Interviewer: The target is a copper-binding protein from Azospira inquinata: MSPIPIAGQGTVPAESEAPAIPALIRKVDIAKARVMLTHAPVPSLHMSAMTMYFPVKDPAQLQGLKPGMKVQVVFSEREGRVEVAGIRAEE

The starting minibinder is: MSREELKRALRKVDDMNDDEFVEFLDSSVFQEYAEEMGYTEEVIEEFRKNPRKYKENLRENFRDWIEEKLEE

Here is the predicted structure of the unmutated complex.
């Protein structure tokens, strides 16, 4: 167990937010409120890196998102199914 | 893959319970899809062990893929 991380590194918010996961948008389906993402591993959900569509909890967040954009994604689980709780473009 | 195989796969994917989904992951049509998506065997095993987590998301993506193939 390494006791000391790199000094000066910011702390991850613990209780109010799950960590954001970097991803690349492959497709956006506004009509069905879903987005296809190629995303990094999601350790909190025991989910490997993969490409899959996910439903988006708040469809308004899909406005302005286009294939090819890099995004930061907050995943959550609802009733056993993985969904996007938040998504925002990296710029 | 023939148009008839694609149409059969489309009907199957629309009406699968979790056990049928796990069997579907072994089908040749899904394996072709998985190659195009770049799914590793590790990822496919993750789908097999966690159908509730992944089935609905995969069903919709696979349906879109089939429909694109049928339009070609």
């Amino acid at each position: 167990m390494s006791p000391i991380p790199i000094a000066g590194q910011g702390t991850v918010p613990a209780e109010s937010e799950a960590p954001a996961i970097p991803a690349l948008i492959r497709k956006v389906d506004i009509a069905k409120a879903r987005v296809m993402l190629t995303h990094a591993p999601v350790p909190s959900l025991h989910m490997s890196a993969m490409t899959m569509y996910f439903p988006v909890k708040d469809p308004a967040q899909l406005q302005g998102l286009k294939p090819g954009m890099k995004v930061q994604v907050v995943f959550s689980e609802r009733e056993g199914r993985v969904e996007v709780a938040g998504i925002r473009a990296e710029e | 893959m023939s148009r008839e195989e694609l149409k059969r796969a489309l009907r199957k994917v629309d009406d699968m319970n979790d056990d049928e989904f796990v069997e579907f992951l072994d089908s040749s049509v899904f394996q072709e899809y998985a190659e195009e998506m770049g799914y590793t065997e590790e990822v496919i095993e993750e789908f097999r062990k966690n159908p509730r987590k992944y089935k609905e998301n995969l069903r919709e993506n696979f349906r879109d893929w089939i429909e694109e193939k049928l339009e070609e």

Designer: Every structure and outcome here is a computed prediction, not a laboratory measurement.

Interviewer: The first step is N57Q. What happens?

Designer: Binder N57, on helix 5, hydrogen-bonds to target R81 and the V82 backbone. Predicted affinity hardly moves, so asparagine stays. Glutamine instead rests against target M52 and F54 and bonds to the Y53 backbone, apparently an even trade.

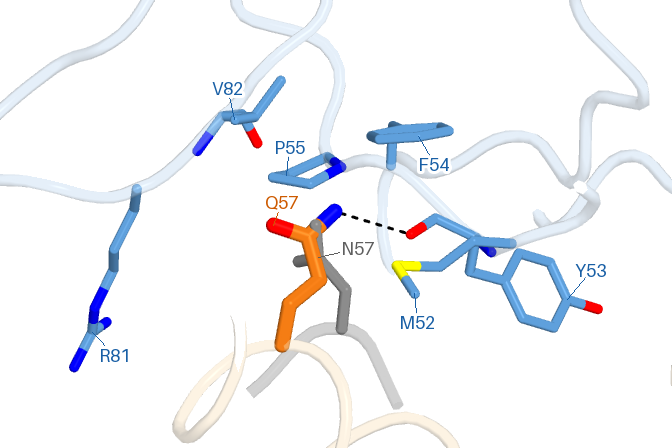
N57Q, with the old side chain gray, the new one orange, and target residues including M52, Y53, F54, R81 and V82 blue. Here and below, any dashes link polar atoms that lie close in one sampled model; a bond that most other predictions lack is treated as absent in the text.

Interviewer: And L58Y, next door?

Designer: Binder L58 sits against target M52. The variant ranks worse. Tyrosine finds no lasting contact, and binder N57 loses its bond to target R81. The ring may be too bulky here.

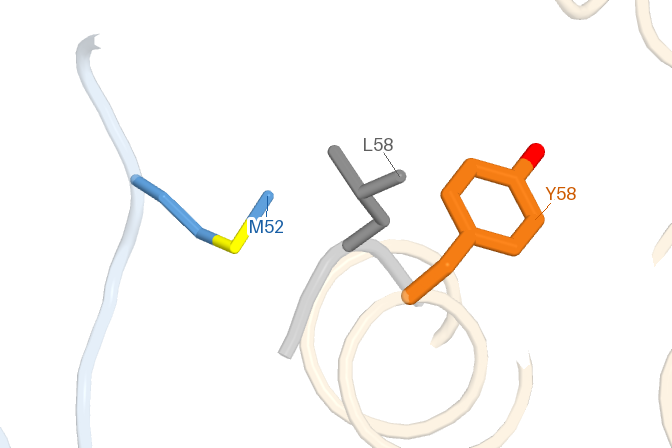
L58Y beside target M52.

Interviewer: What about V43L?

Designer: Binder V43, on helix 4, touches target M50. Predicted affinity rises, making this the incumbent. Leucine meets the same methionine, and its longer reach probably improves the hydrophobic fit. Meanwhile, binder N57 settles against target V82 and loses its bond to R81.

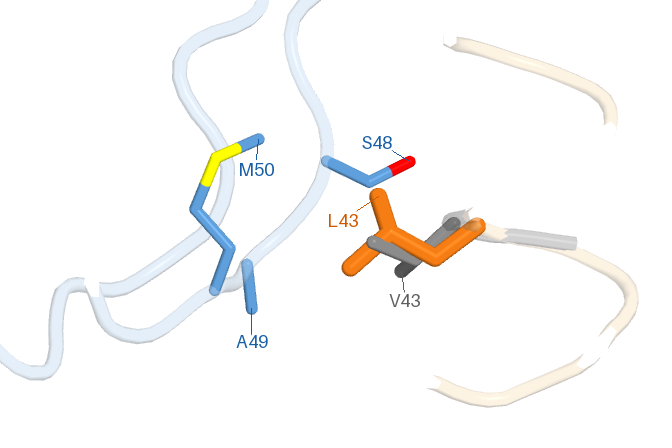
V43L near target S48, A49 and M50.

Interviewer: How does F47Q fare?

Designer: Binder F47, also on helix 4, lies against target M50 and M52. Computed binding goes down sharply. Glutamine holds neither, although binder K53 gains contact with target H46. Methionines pack well against aromatic rings, which a polar amide probably cannot replace.

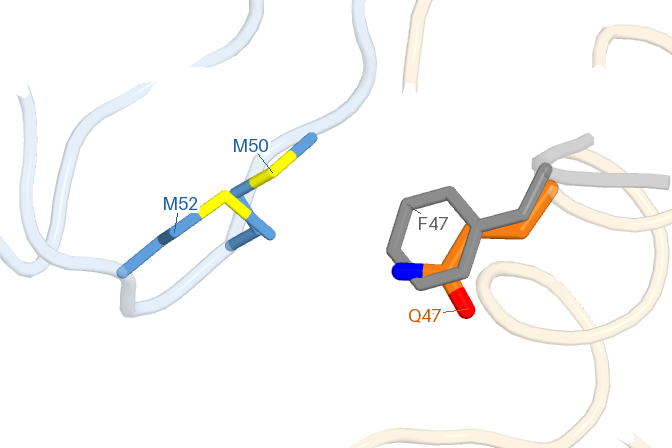
F47Q with target M50 and M52.

Interviewer: Suppose L43K, E56R, L58V and E60K come together?

Designer: Binder L43 and L58 contact target M50 and M52 respectively. Binder E56 grazes target G80, and binder E60 grazes target R34 and R81. This scores far below the incumbent, with no reliable placement of the binder. Added positive charge near arginines and poorer methionine packing are plausible causes, but no single edit can be blamed.

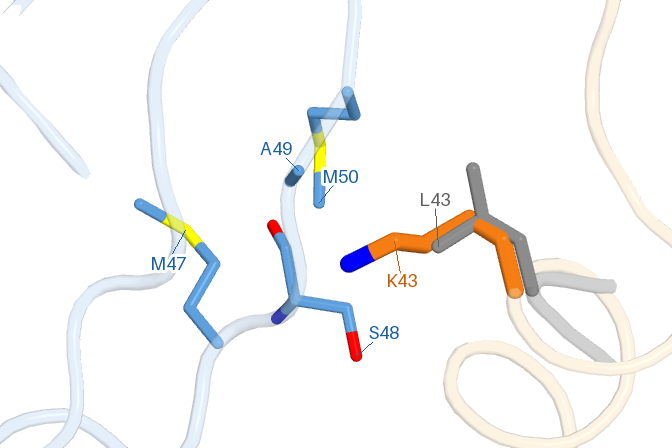
L43K, with the variant laid onto the earlier design's pose, near target M47, S48, A49 and M50.

Interviewer: What does K53H do?

Designer: Binder K53, on helix 5, hydrogen-bonds to the backbone of target L45 and H46. The modelled interaction gets weaker. Histidine keeps only the L45 bond, perhaps for lack of reach, and new contacts from binder N57 and E60 to target R81 do not compensate.

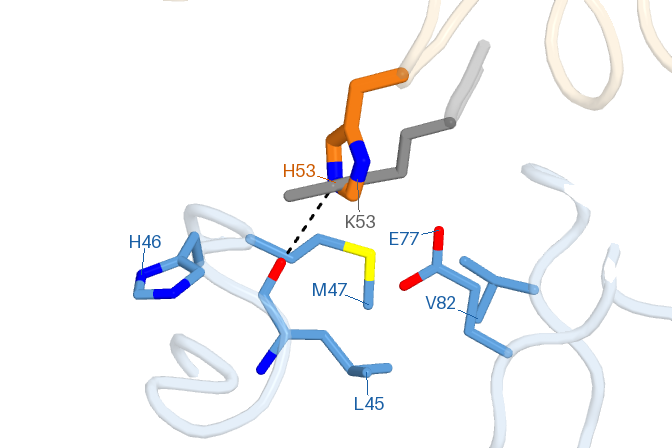
K53H near target L45, H46 and V82.

Interviewer: And R52Y, Y54H, E56N and E60Q in one step?

Designer: Binder Y54 leans on target M47 and M50. Binder R52 and E56 skim target G80, while binder E60 skims target R34 and R81. Predicted affinity falls. Binder N56 bonds to the target's G80 backbone and touches its R81, but binder H54 scarcely reaches the methionines, Y52 and Q60 have no stable partners, and D64 loses its salt bridge to target K32. Reduced methionine coverage may contribute, though it isn't isolated.

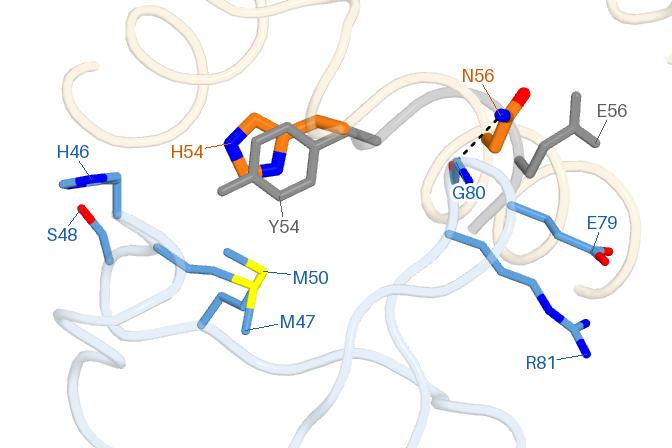
Y54H and E56N with target residues including M47, M50, G80 and R81.

Interviewer: What about K53L?

Designer: This replaces the lysine bonded to the target's L45 and H46 backbone. It ranks better and becomes the incumbent. Leucine gives up those bonds and nestles against target V82. Nonpolar packing seems to suit this spot better than the polar contacts of lysine or histidine.

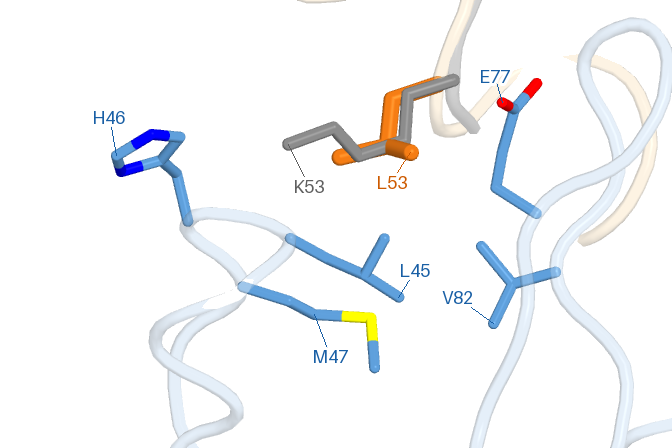
K53L near target L45, H46 and V82.

Interviewer: Then E56Y?

Designer: Binder E56 now lies along target R81. Computed binding goes down. Tyrosine touches that arginine too, but binder E60 loses its salt bridge to it, and binder F47 and L53 come away from target M52 and V82 respectively. The ring may disturb the surrounding fit.

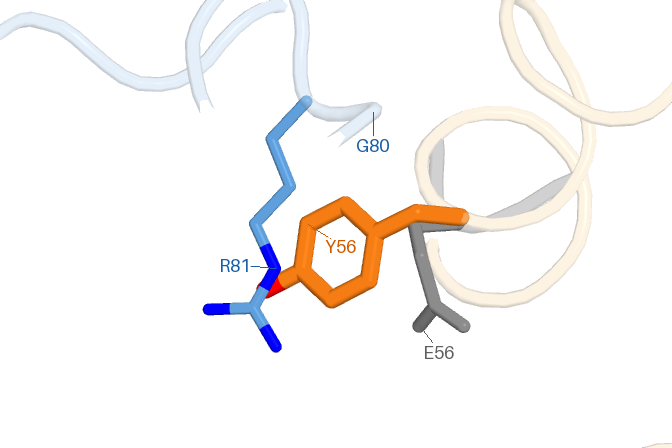
E56Y beside target G80 and R81.

Interviewer: What happens with L6I, on helix 1?

Designer: Binder L6 has no persistent contact with the target. The edit scores below the incumbent. Isoleucine has none either, so the contacts don't explain it.

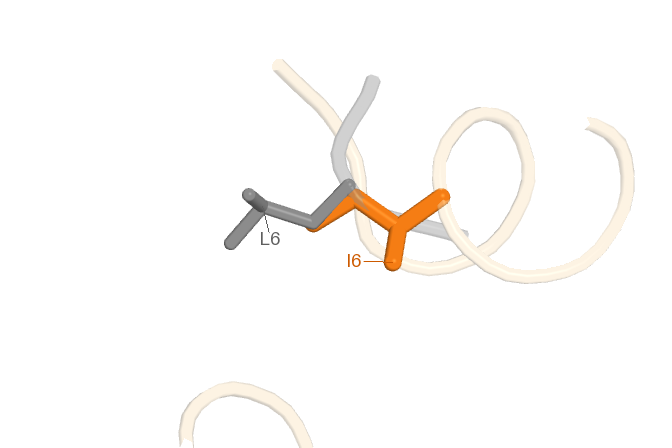
L6I, with no target residue close enough to draw.

Interviewer: How about R48K, L53Q, N57G and N61T?

Designer: Binder R48 has no regular partner, L53 and N57 engage target V82, and binder N61 engages target Y53. The combination ranks worse. Binder K48 stays free, Q53 still meets target V82, and binder T61 keeps the bond to the target's Y53 backbone while touching its M36. Glycine only brushes target M52 and Y53. Salt bridges change partners, and binder M37 leaves target M36. Losing the asparagine at binder position 57 could matter, but the edits are confounded.

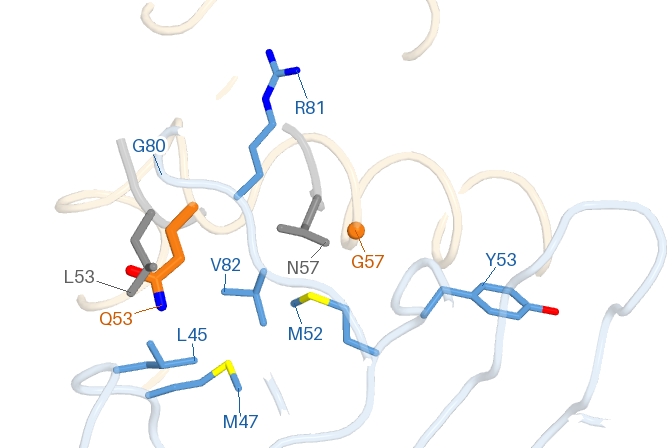
L53Q and N57G with target residues including M52, Y53 and V82.

Interviewer: And R3K?

Designer: Binder R3, on helix 1, sits away from the target. Predicted affinity is essentially unchanged, and the incumbent stands. Lysine keeps the charge and likewise stays clear, though binder E46 gains packing against target S48.

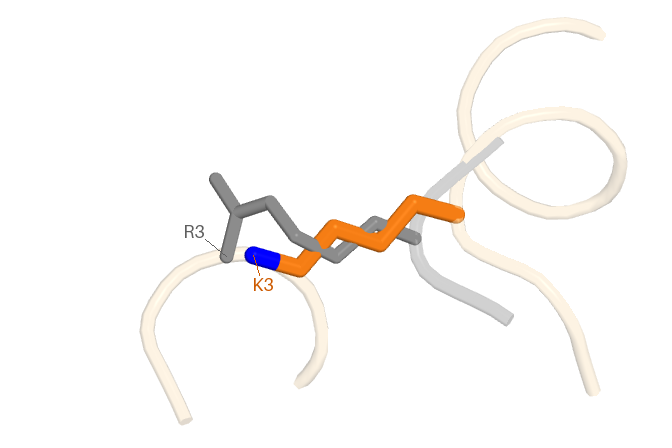
R3K, with no target residue within drawing range.

Interviewer: What comes of S28R, M37L, T40S and K55M?

Designer: Of these, only binder M37, on helix 3, consistently touches the target, at M36 and T51. The modelled interaction gets stronger, and all four edits carry forward. Binder L37 retains just target T51, and the others remain unengaged. The contacts don't account for the gain, and no edit can take individual credit.

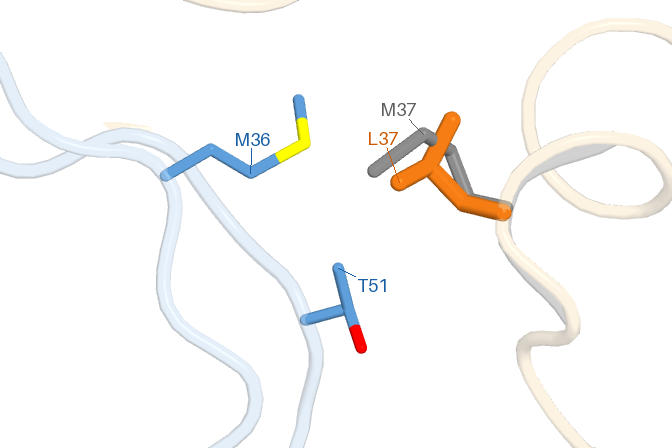
M37L beside target M36 and T51.

Interviewer: Next, L37P, F47Y, N57Q and D64E?

Designer: In that order, the old residues contact target T51, M50, the R81 and V82 pair, and the basic K32 and R34. Predicted affinity falls steeply. The binder shifts: its P37 and Y47 disengage, its E64 bridges only to target R34, and its E46 loses the bonds to target S48. Binder Q57 keeps its partners and adds target M52. Proline may distort helix 3, or the tyrosine hydroxyl may fit poorly among methionines, but neither is tested alone.

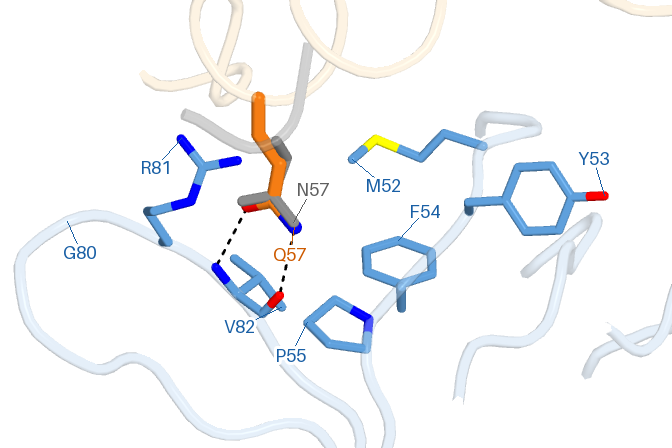
N57Q with target residues including M52, R81 and V82.

Interviewer: What does N57G do by itself?

Designer: Binder N57 rests against target R81 and V82, bonding to the latter's backbone. The variant ranks far worse. Glycine makes only glancing contact with target M52 and Y53. It probably leaves a gap, and its flexibility may also loosen helix 5.

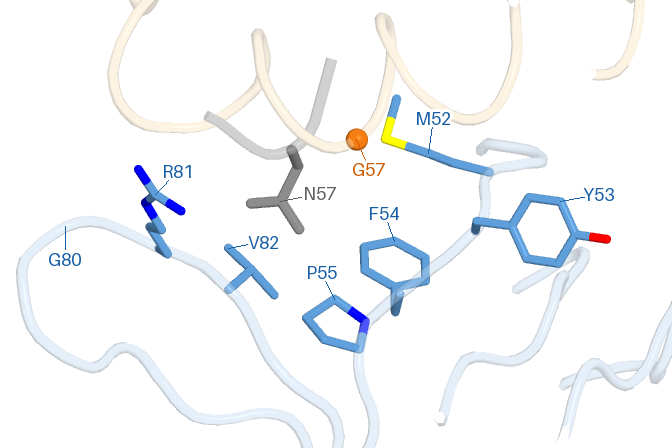
N57G near target M52, Y53, R81 and V82.

Interviewer: And I66A?

Designer: Binder I66, further along helix 5, makes no sustained target contact. Computed binding stays about level, so the edit isn't kept. Alanine is equally uninvolved, suggesting the interface doesn't need bulk here.

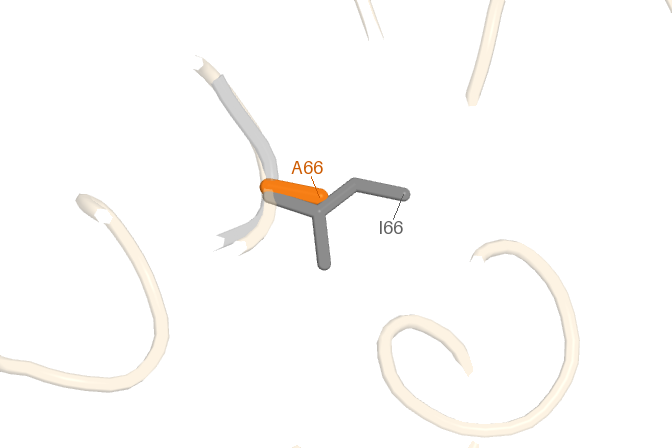
I66A, with no target residue near enough to show.

Interviewer: What about E46Y?

Designer: Binder E46, on helix 4, hydrogen-bonds to both the side chain and backbone of target S48. The modelled interaction gets much weaker. Tyrosine bonds to the target's H46 backbone instead. A carboxylate can probably grip that loop serine in a way a bulky phenol cannot.

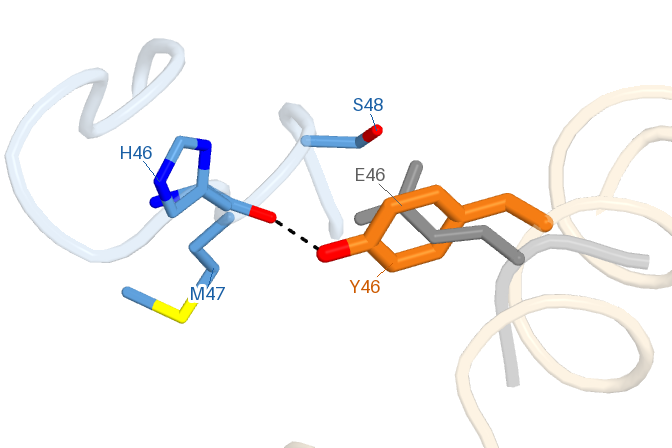
E46Y beside target H46, M47 and S48.

Interviewer: How does N57D compare?

Designer: Again, the asparagine touches target R81 and V82 and bonds to the V82 backbone. The variant roughly ties with the incumbent, which stays. Aspartate loses target V82 but forms a salt bridge with R81. As with glutamine, replacement contacts seem to compensate, whereas glycine offers almost none.

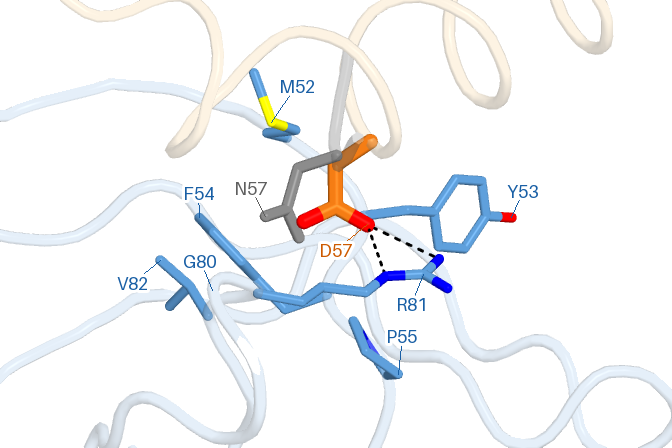
N57D with target residues including R81 and V82.

Interviewer: And L43V?

Designer: Binder L43 sits against target M50. Going back to valine scores below the incumbent. It still touches that methionine, supporting the inference that leucine simply fills the space better.

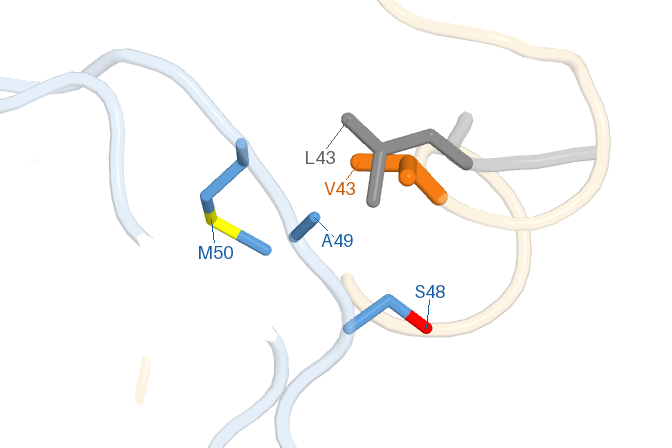
L43V near target S48, A49 and M50.

Interviewer: Which design is best overall?

Designer: The one carrying S28R, M37L, T40S, V43L, K53L and K55M. It ranks far better than the start, with a confidently predicted interface: MSREELKRALRKVDDMNDDEFVEFLDSRVFQEYAEELGYSEELIEEFRKNPRLYMENLRENFRDWIEEKLEE

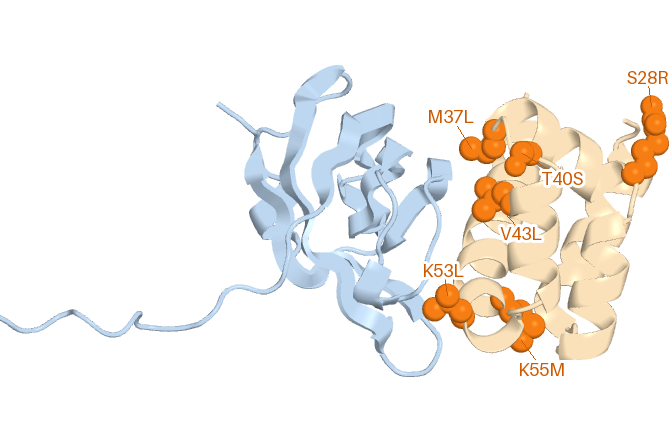
The final complex, with the target pale blue, the binder pale orange, and side chains that differ from the start as orange spheres.

Interviewer: So what does this target want from a binder?

Designer: The predictions favor hydrophobic cover for target M47, M50 and M52, supplied by binder leucines at 43 and 58 and aromatic rings at 47 and 54. They also favor leucine at binder position 53, although its contact with target V82 doesn't persist in the final model.

Around that patch, they favor polar anchors: binder E46 for target S48, and an amide or small acid at binder position 57. The binder's Y39 and N61 bond to the strand backbone at target T51 and Y53, while its acidic E60 and D64 pair with the target's K32, R34 and R81, though none of those four binder positions is tested alone.

The single edits to avoid, by these predictions, are glutamine at 47, glycine at 57 and tyrosine at 46, followed by tyrosine at 56 or 58, histidine at 53 and valine at 43. Even a conservative edit away from the interface, such as L6I, can lower predicted affinity.